The target is a GIY-YIG nuclease family protein from Ramlibacter sp. WS9.

Target sequence: MASVTPYWLYLLECEGGVYYAGIALDVEQRFFQHVFGLGAKFTRSRPPLRVLAAREYLSKGDALRAELRLKALPRSSKLGFFEVEAKTRLA

Starting nanobody, numbered sequentially along its chain: QVQLQESGGGLVQAGGSLRLSCAVSGIDFGKNNMYWYRQAPGKQRELVAIITVTGIMGYADSAKGRFTISRDNTKNTVYLQMDNLKPEDTAVYYCNATESPDRYWGQGTQVTVSS

All structures and binding effects here are predictions from computer-generated interfaces, not measurements.

How does leucine in place of the binder's Ile50 affect the modelled bound state? It is destabilised relative to the starting design. Neither sequence settles into a reliable pose, so there are no contacts to explain why this rearranged CDR2 side chain does worse. The starting design remains the incumbent.

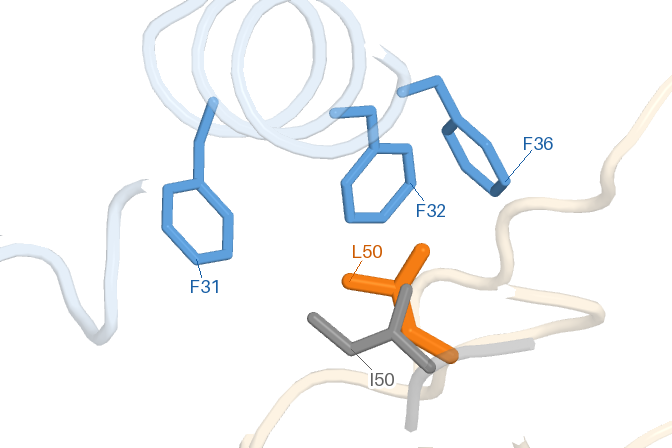
Leucine in place of Ile50 near the target's Phe31, Phe32 and Phe36, with the old side chain gray, the new one orange and target residues blue. These views use one predicted model apiece and draw its polar contacts as dashes; the text counts only contacts that most of the models share.

What happens to predicted binding with tyrosine in place of Asn33, in CDR1? It improves greatly. Where the asparagine design had no dependable pose, the mutant has one, with its tyrosine resting against the target's Phe31 and Arg50. An aromatic ring can pack with both a phenyl group and the long arm of an arginine, which probably gives the binder an anchor. This mutant becomes the incumbent.

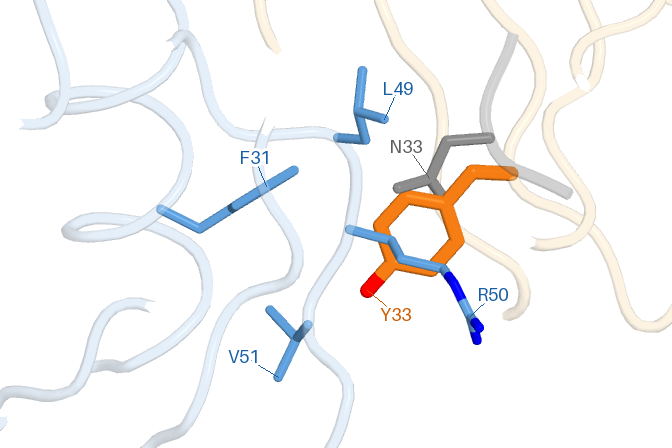
Tyrosine in place of Asn33, with the target's Phe31, Leu49, Arg50 and Val51.

Is the mutant with leucine in place of Thr52 predicted to bind worse than the incumbent? No, better. In CDR2, threonine packed against the target's Phe32, while leucine reaches Phe31 as well. A longer, wholly nonpolar side chain seems to suit this aromatic face of the target's helix, even though the binder's Tyr35 loses its packing on the target's Leu49. The leucine is kept.

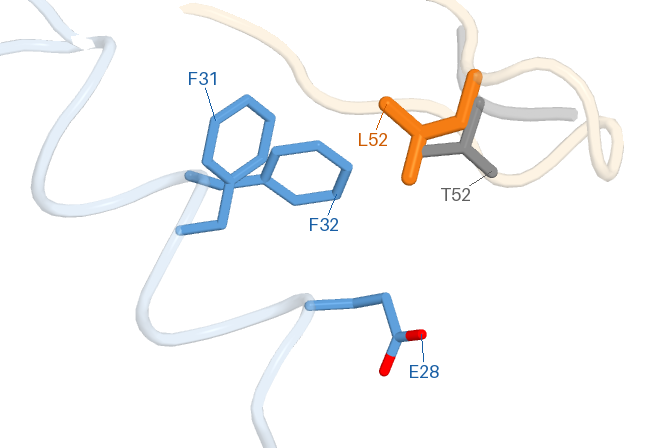
Leucine in place of Thr52, with the target's Glu28, Phe31 and Phe32.

Does serine in place of Tyr33 give better predicted affinity than the incumbent has? No, much poorer. In the incumbent, the tyrosine packs on the target's Phe31 and Arg50 and hydrogen bonds to the backbone of its Val51. With serine, no reliable pose emerges. It retains a hydroxyl, but presumably lacks the reach and surface to use this site. Tyrosine stays.

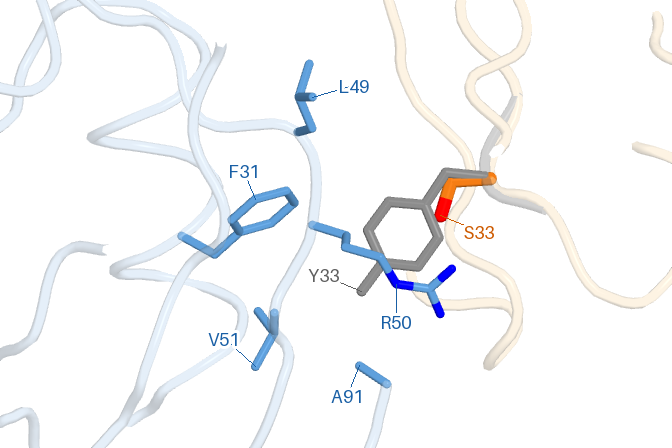
Serine in place of Tyr33, overlaid on the earlier design's pose beside the target's Phe31, Arg50 and Val51.

Is modelled binding tighter, looser or the same with proline in place of Tyr59? Far looser. This CDR2 tyrosine only grazes the target's Phe36, yet the mutant has no convincing pose. So light a contact hardly explains the loss. More likely, proline, with its constrained backbone and missing amide hydrogen, disturbs the nanobody's own structure. The edit is dropped.

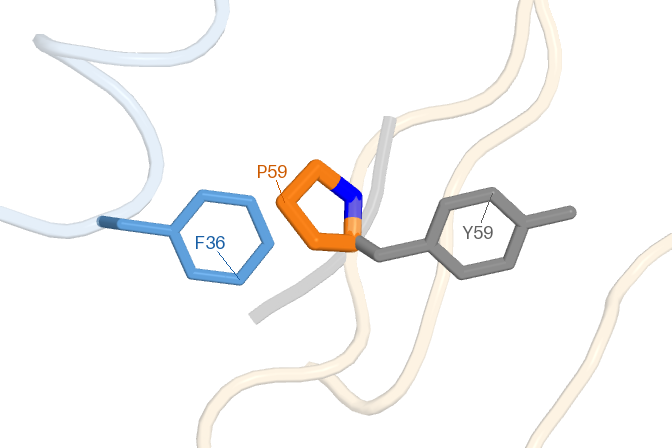
Proline in place of Tyr59, with the target's Phe36.

What do arginine in place of Tyr33 and aspartate in place of Ser100 do to the predicted bound state? They destabilise it severely. The pose becomes uncertain, leaving no trustworthy counterpart to the tyrosine's contacts or to the hydrogen bond from Ser100, in CDR3, to the target's Glu13. Each edit could bring like charges together, arginine near the target's Arg50 and aspartate near its Glu13, but their effects cannot be separated. Neither is kept.

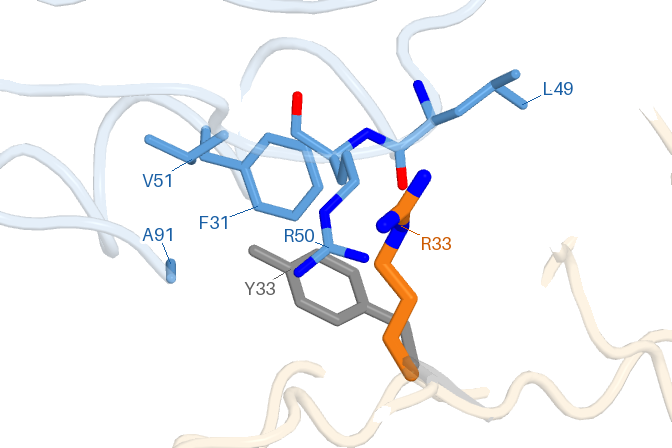
Arginine in place of Tyr33, overlaid on the earlier design's pose beside the target's Phe31, Arg50 and Val51.

What happens to computed binding if we go with lysine in place of Tyr33? It gets much weaker. The tyrosine's packing and backbone hydrogen bond again give way to an unresolved pose. Lysine has length, but its flexible chain and positive tip are probably a poor substitute for a flat ring beside the target's Arg50. The incumbent stands.

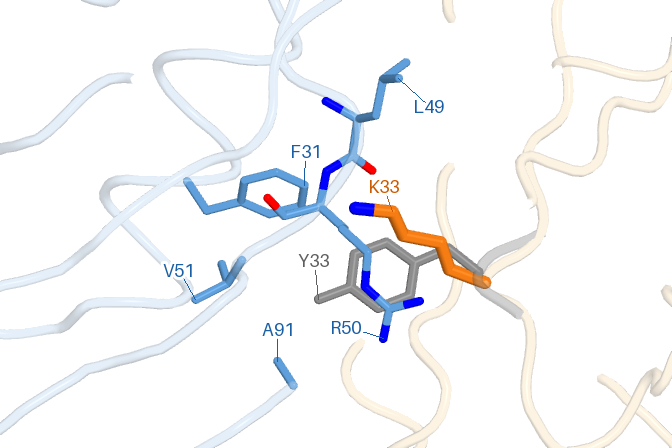
Lysine in place of Tyr33, overlaid on the earlier design's pose beside the target's Phe31, Arg50 and Val51.

Is the mutant with threonine in place of both Leu52 and Met57 expected to bind worse? Yes, worse. The binder's position 52 gives up the target's Phe31 and packs only on Phe32, while position 57 brushes Phe32 with either side chain. Since leucine earlier beat threonine as a lone edit, that reversal is the likely cause, though the second edit may contribute. Both are discarded.

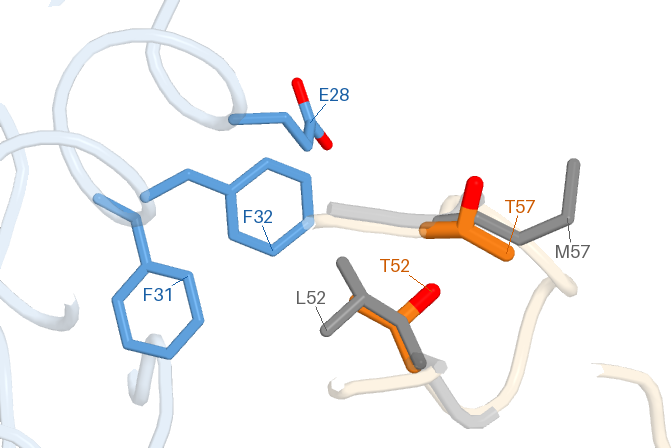
Threonine in place of Leu52 and Met57, with the target's Glu28, Phe31 and Phe32.

Does glycine in place of Ser100 give the binder better computed affinity? Yes, it does. The serine's hydrogen bond to the target's Glu13 goes, but the glycine backbone bonds to the target's Arg50, and the binder's Thr98 gains a hydrogen bond to that arginine too. Glycine's conformational freedom may let CDR3 settle around Arg50. This is the new incumbent.

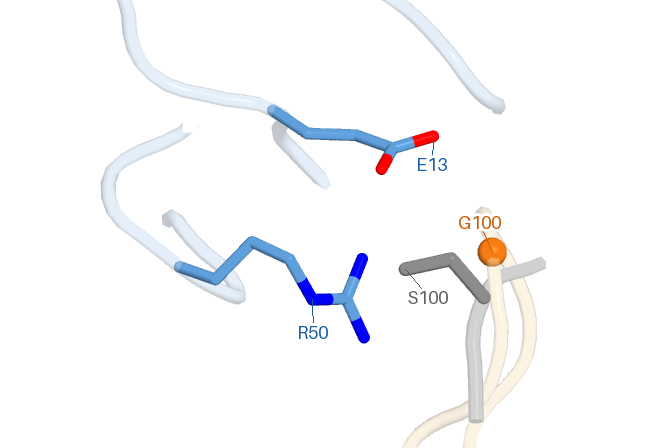
Glycine in place of Ser100, with the target's Glu13 and Arg50.

What is the predicted verdict on serine in place of Thr54 together with arginine in place of Ile56? Tighter binding. In CDR2, Thr54 had no lasting contact, whereas serine hydrogen bonds to the target's Glu28. Arginine preserves the isoleucine's packing on the target's Glu28 and Phe32 and adds salt bridges to its Asp26 and Glu28. Both residues plausibly suit this acidic patch beside the aromatic face, so neither gets sole credit. Both carry forward.

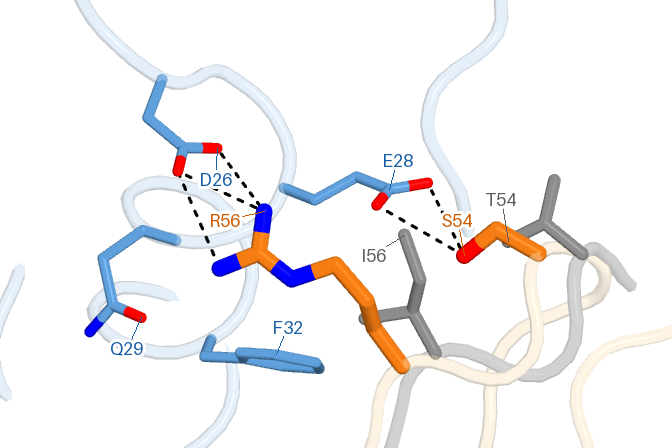
Arginine in place of Ile56 and serine in place of Thr54, with the target's Asp26, Glu28, Gln29 and Phe32.

How does the modelled bound state respond to glutamine in place of Tyr33 plus alanine in place of Gly58? It is destabilised. Glutamine still packs on the target's Phe31, but loses Arg50 and bonds to the backbone of Leu49 instead of Val51. Alanine, in CDR2, turns glancing contacts with the target's Phe32 and Phe36 into real packing, while the binder's Ile50 loses touch with Phe31. The missing ring is a reasonable suspect, though this pair does not isolate it. The incumbent holds.

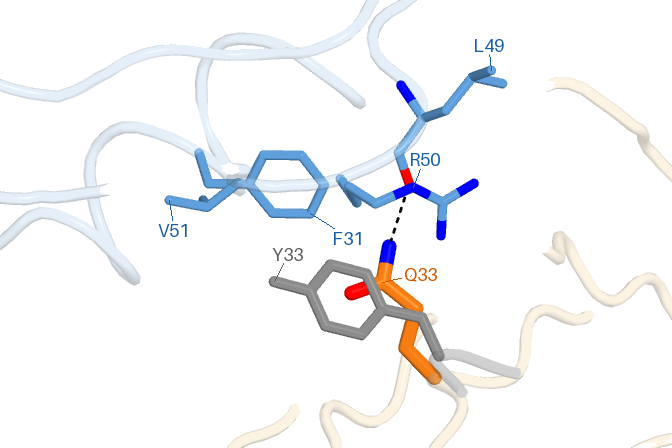
Glutamine in place of Tyr33, with the target's Phe31, Leu49, Arg50 and Val51.

What becomes of predicted binding with leucine in place of Tyr35? It gets weaker. This CDR1 tyrosine hydrogen bonds to the backbone of the target's Leu49, whereas leucine merely skims the target's Val35. The binder's Tyr33 also shifts, abandoning the target's Arg50 and Val51 for the Leu49 backbone, and the binder's Arg103 gains a bond to the backbone of the target's Pro48. The ring at position 35 may help hold Tyr33 in position. The edit is not kept.

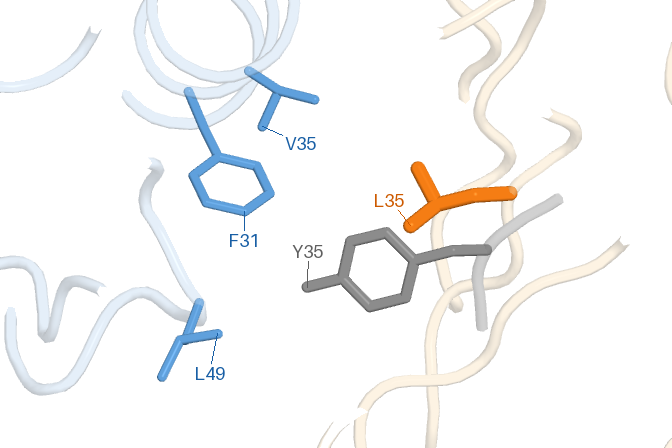
Leucine in place of Tyr35, with the target's Phe31, Val35 and Leu49.

Is the mutant with isoleucine in place of Tyr33 a worse binder in the model? Yes, it is worse. Isoleucine maintains the packing on the target's Phe31 but loses both the Arg50 contact and the bond to the Val51 backbone. Nonpolar bulk appears to do only part of the tyrosine's job, so tyrosine remains.

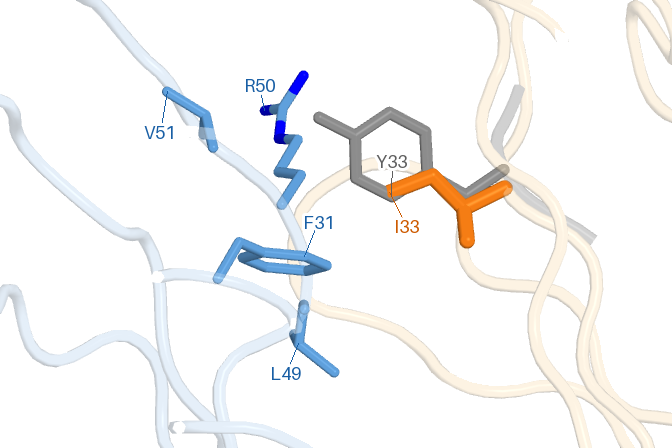
Isoleucine in place of Tyr33, with the target's Phe31, Leu49, Arg50 and Val51.

Does tryptophan in place of Tyr33 raise the expected affinity? No, it lowers it sharply. The tyrosine's hold on the target's Phe31, Arg50 and Val51 is replaced by no credible pose at all. Aromatic character alone seems insufficient: the larger ring may not fit, and its hydrogen bond donor points elsewhere. The incumbent is unchanged.

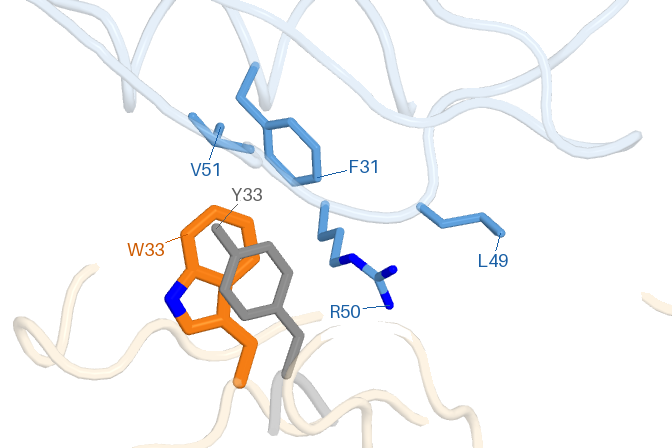
Tryptophan in place of Tyr33, with the target's Phe31, Leu49, Arg50 and Val51.

Is predicted binding tighter, looser or the same with lysine in place of Arg56, tryptophan in place of Thr98 and phenylalanine in place of Pro101? Looser. Lysine reproduces the arginine's salt bridges and packing. In CDR3, tryptophan packs on the target's Glu13, Leu49 and Arg50 but forfeits the threonine's hydrogen bond to Arg50. Phenylalanine trades the proline's faint contacts with the target's Glu13, Gly17 and Leu49 for packing on its Leu79.

Elsewhere, the binder's Tyr35 gains packing on the target's Leu49, but Tyr33 loses its bond to the target's Val51, Leu47 its packing on the target's Val35, and Arg103 its salt bridge to the target's Glu15. A bulkier CDR3 may be displacing the interface, though no single edit can be blamed. All are dropped.

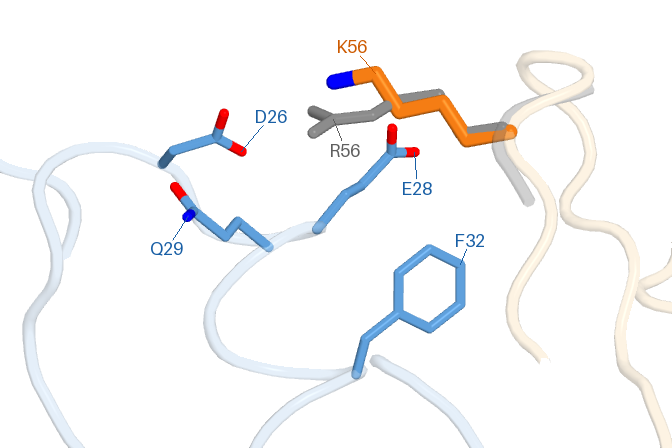
Lysine in place of Arg56, with the target's Asp26, Glu28, Gln29 and Phe32.

How is the computed bound state affected by phenylalanine in place of Tyr35, with serine in place of both Met57 and Gly58? It is stabilised. Phenylalanine gives up the hydrogen bond to the target's Leu49 backbone and only lightly touches the target's Val35 and Leu49. Ser57 grazes the target's Phe32 as methionine did, while Ser58 packs on Phe32 where glycine only brushed it and Phe36. These modest changes do not clearly explain the gain, but the tyrosine's hydroxyl looks dispensable in this combination. The mutant becomes the incumbent.

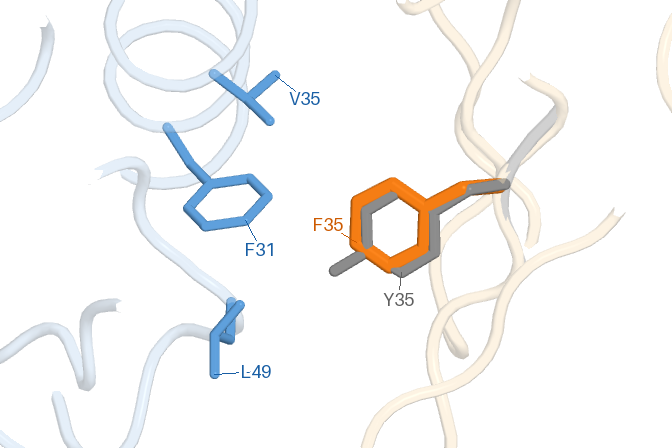
Phenylalanine in place of Tyr35, with the target's Phe31, Val35 and Leu49.

What happens to modelled binding with methionine in place of Ile50? It gets much weaker. Isoleucine packs on the target's Phe31 and Phe32, and methionine touches both plus the target's Val35, so the contacts do not account for the drop. Perhaps isoleucine's stiffer, beta-branched shape matters, which would also fit leucine's earlier result. Isoleucine stays.

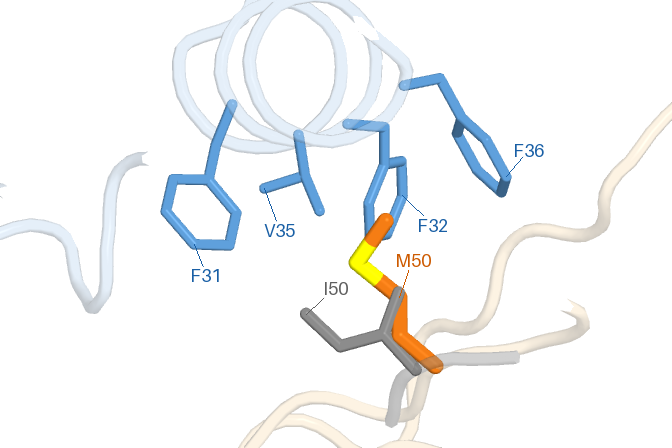
Methionine in place of Ile50, with the target's Phe31, Phe32, Val35 and Phe36.

The best design overall carries Tyr33, Phe35, Leu52, Ser54, Arg56, Ser57, Ser58 and Gly100. It has a confidently modelled interface and is predicted to bind far better than the starting nanobody.

Final sequence: QVQLQESGGGLVQAGGSLRLSCAVSGIDFGKNYMFWYRQAPGKQRELVAIILVSGRSSYADSAKGRFTISRDNTKNTVYLQMDNLKPEDTAVYYCNATEGPDRYWGQGTQVTVSS

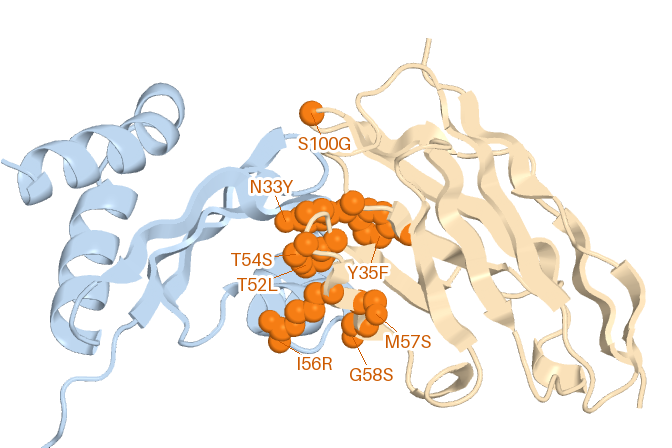
The whole final complex, with the target pale blue, the binder pale orange and side chains that differ from the start as orange spheres.

Against this target, the predictions favor tyrosine at binder position 33 above all, packing on the target's Phe31 and Arg50 while bonding to its Val51 backbone. They favor nonpolar cover for the target's helix, with the binder's Ile50 and Leu52 on Phe31 and Phe32 and its framework Leu47 on Val35 and Phe36. A ring at binder position 35 and small serines at 57 and 58 work in combination.

Around that core, the predictions favor polar partners. The binder's Ser54 and positively charged Arg56 meet the acidic patch formed by the target's Asp26 and Glu28. In CDR3, a compact Thr98 and a flexible Gly100 hydrogen bond to the target's Arg50, while Arg103 pairs with its Glu15 and packs on its Leu49.

The changes to avoid, as modelled, are replacing the binder's Tyr33, putting leucine or methionine at 50, leucine at 35 or proline at 59, and probably crowding CDR3 with large rings. Extra contacts alone are a poor guide here, and the predictions favor side chains that add to the interface while leaving its existing anchors in place.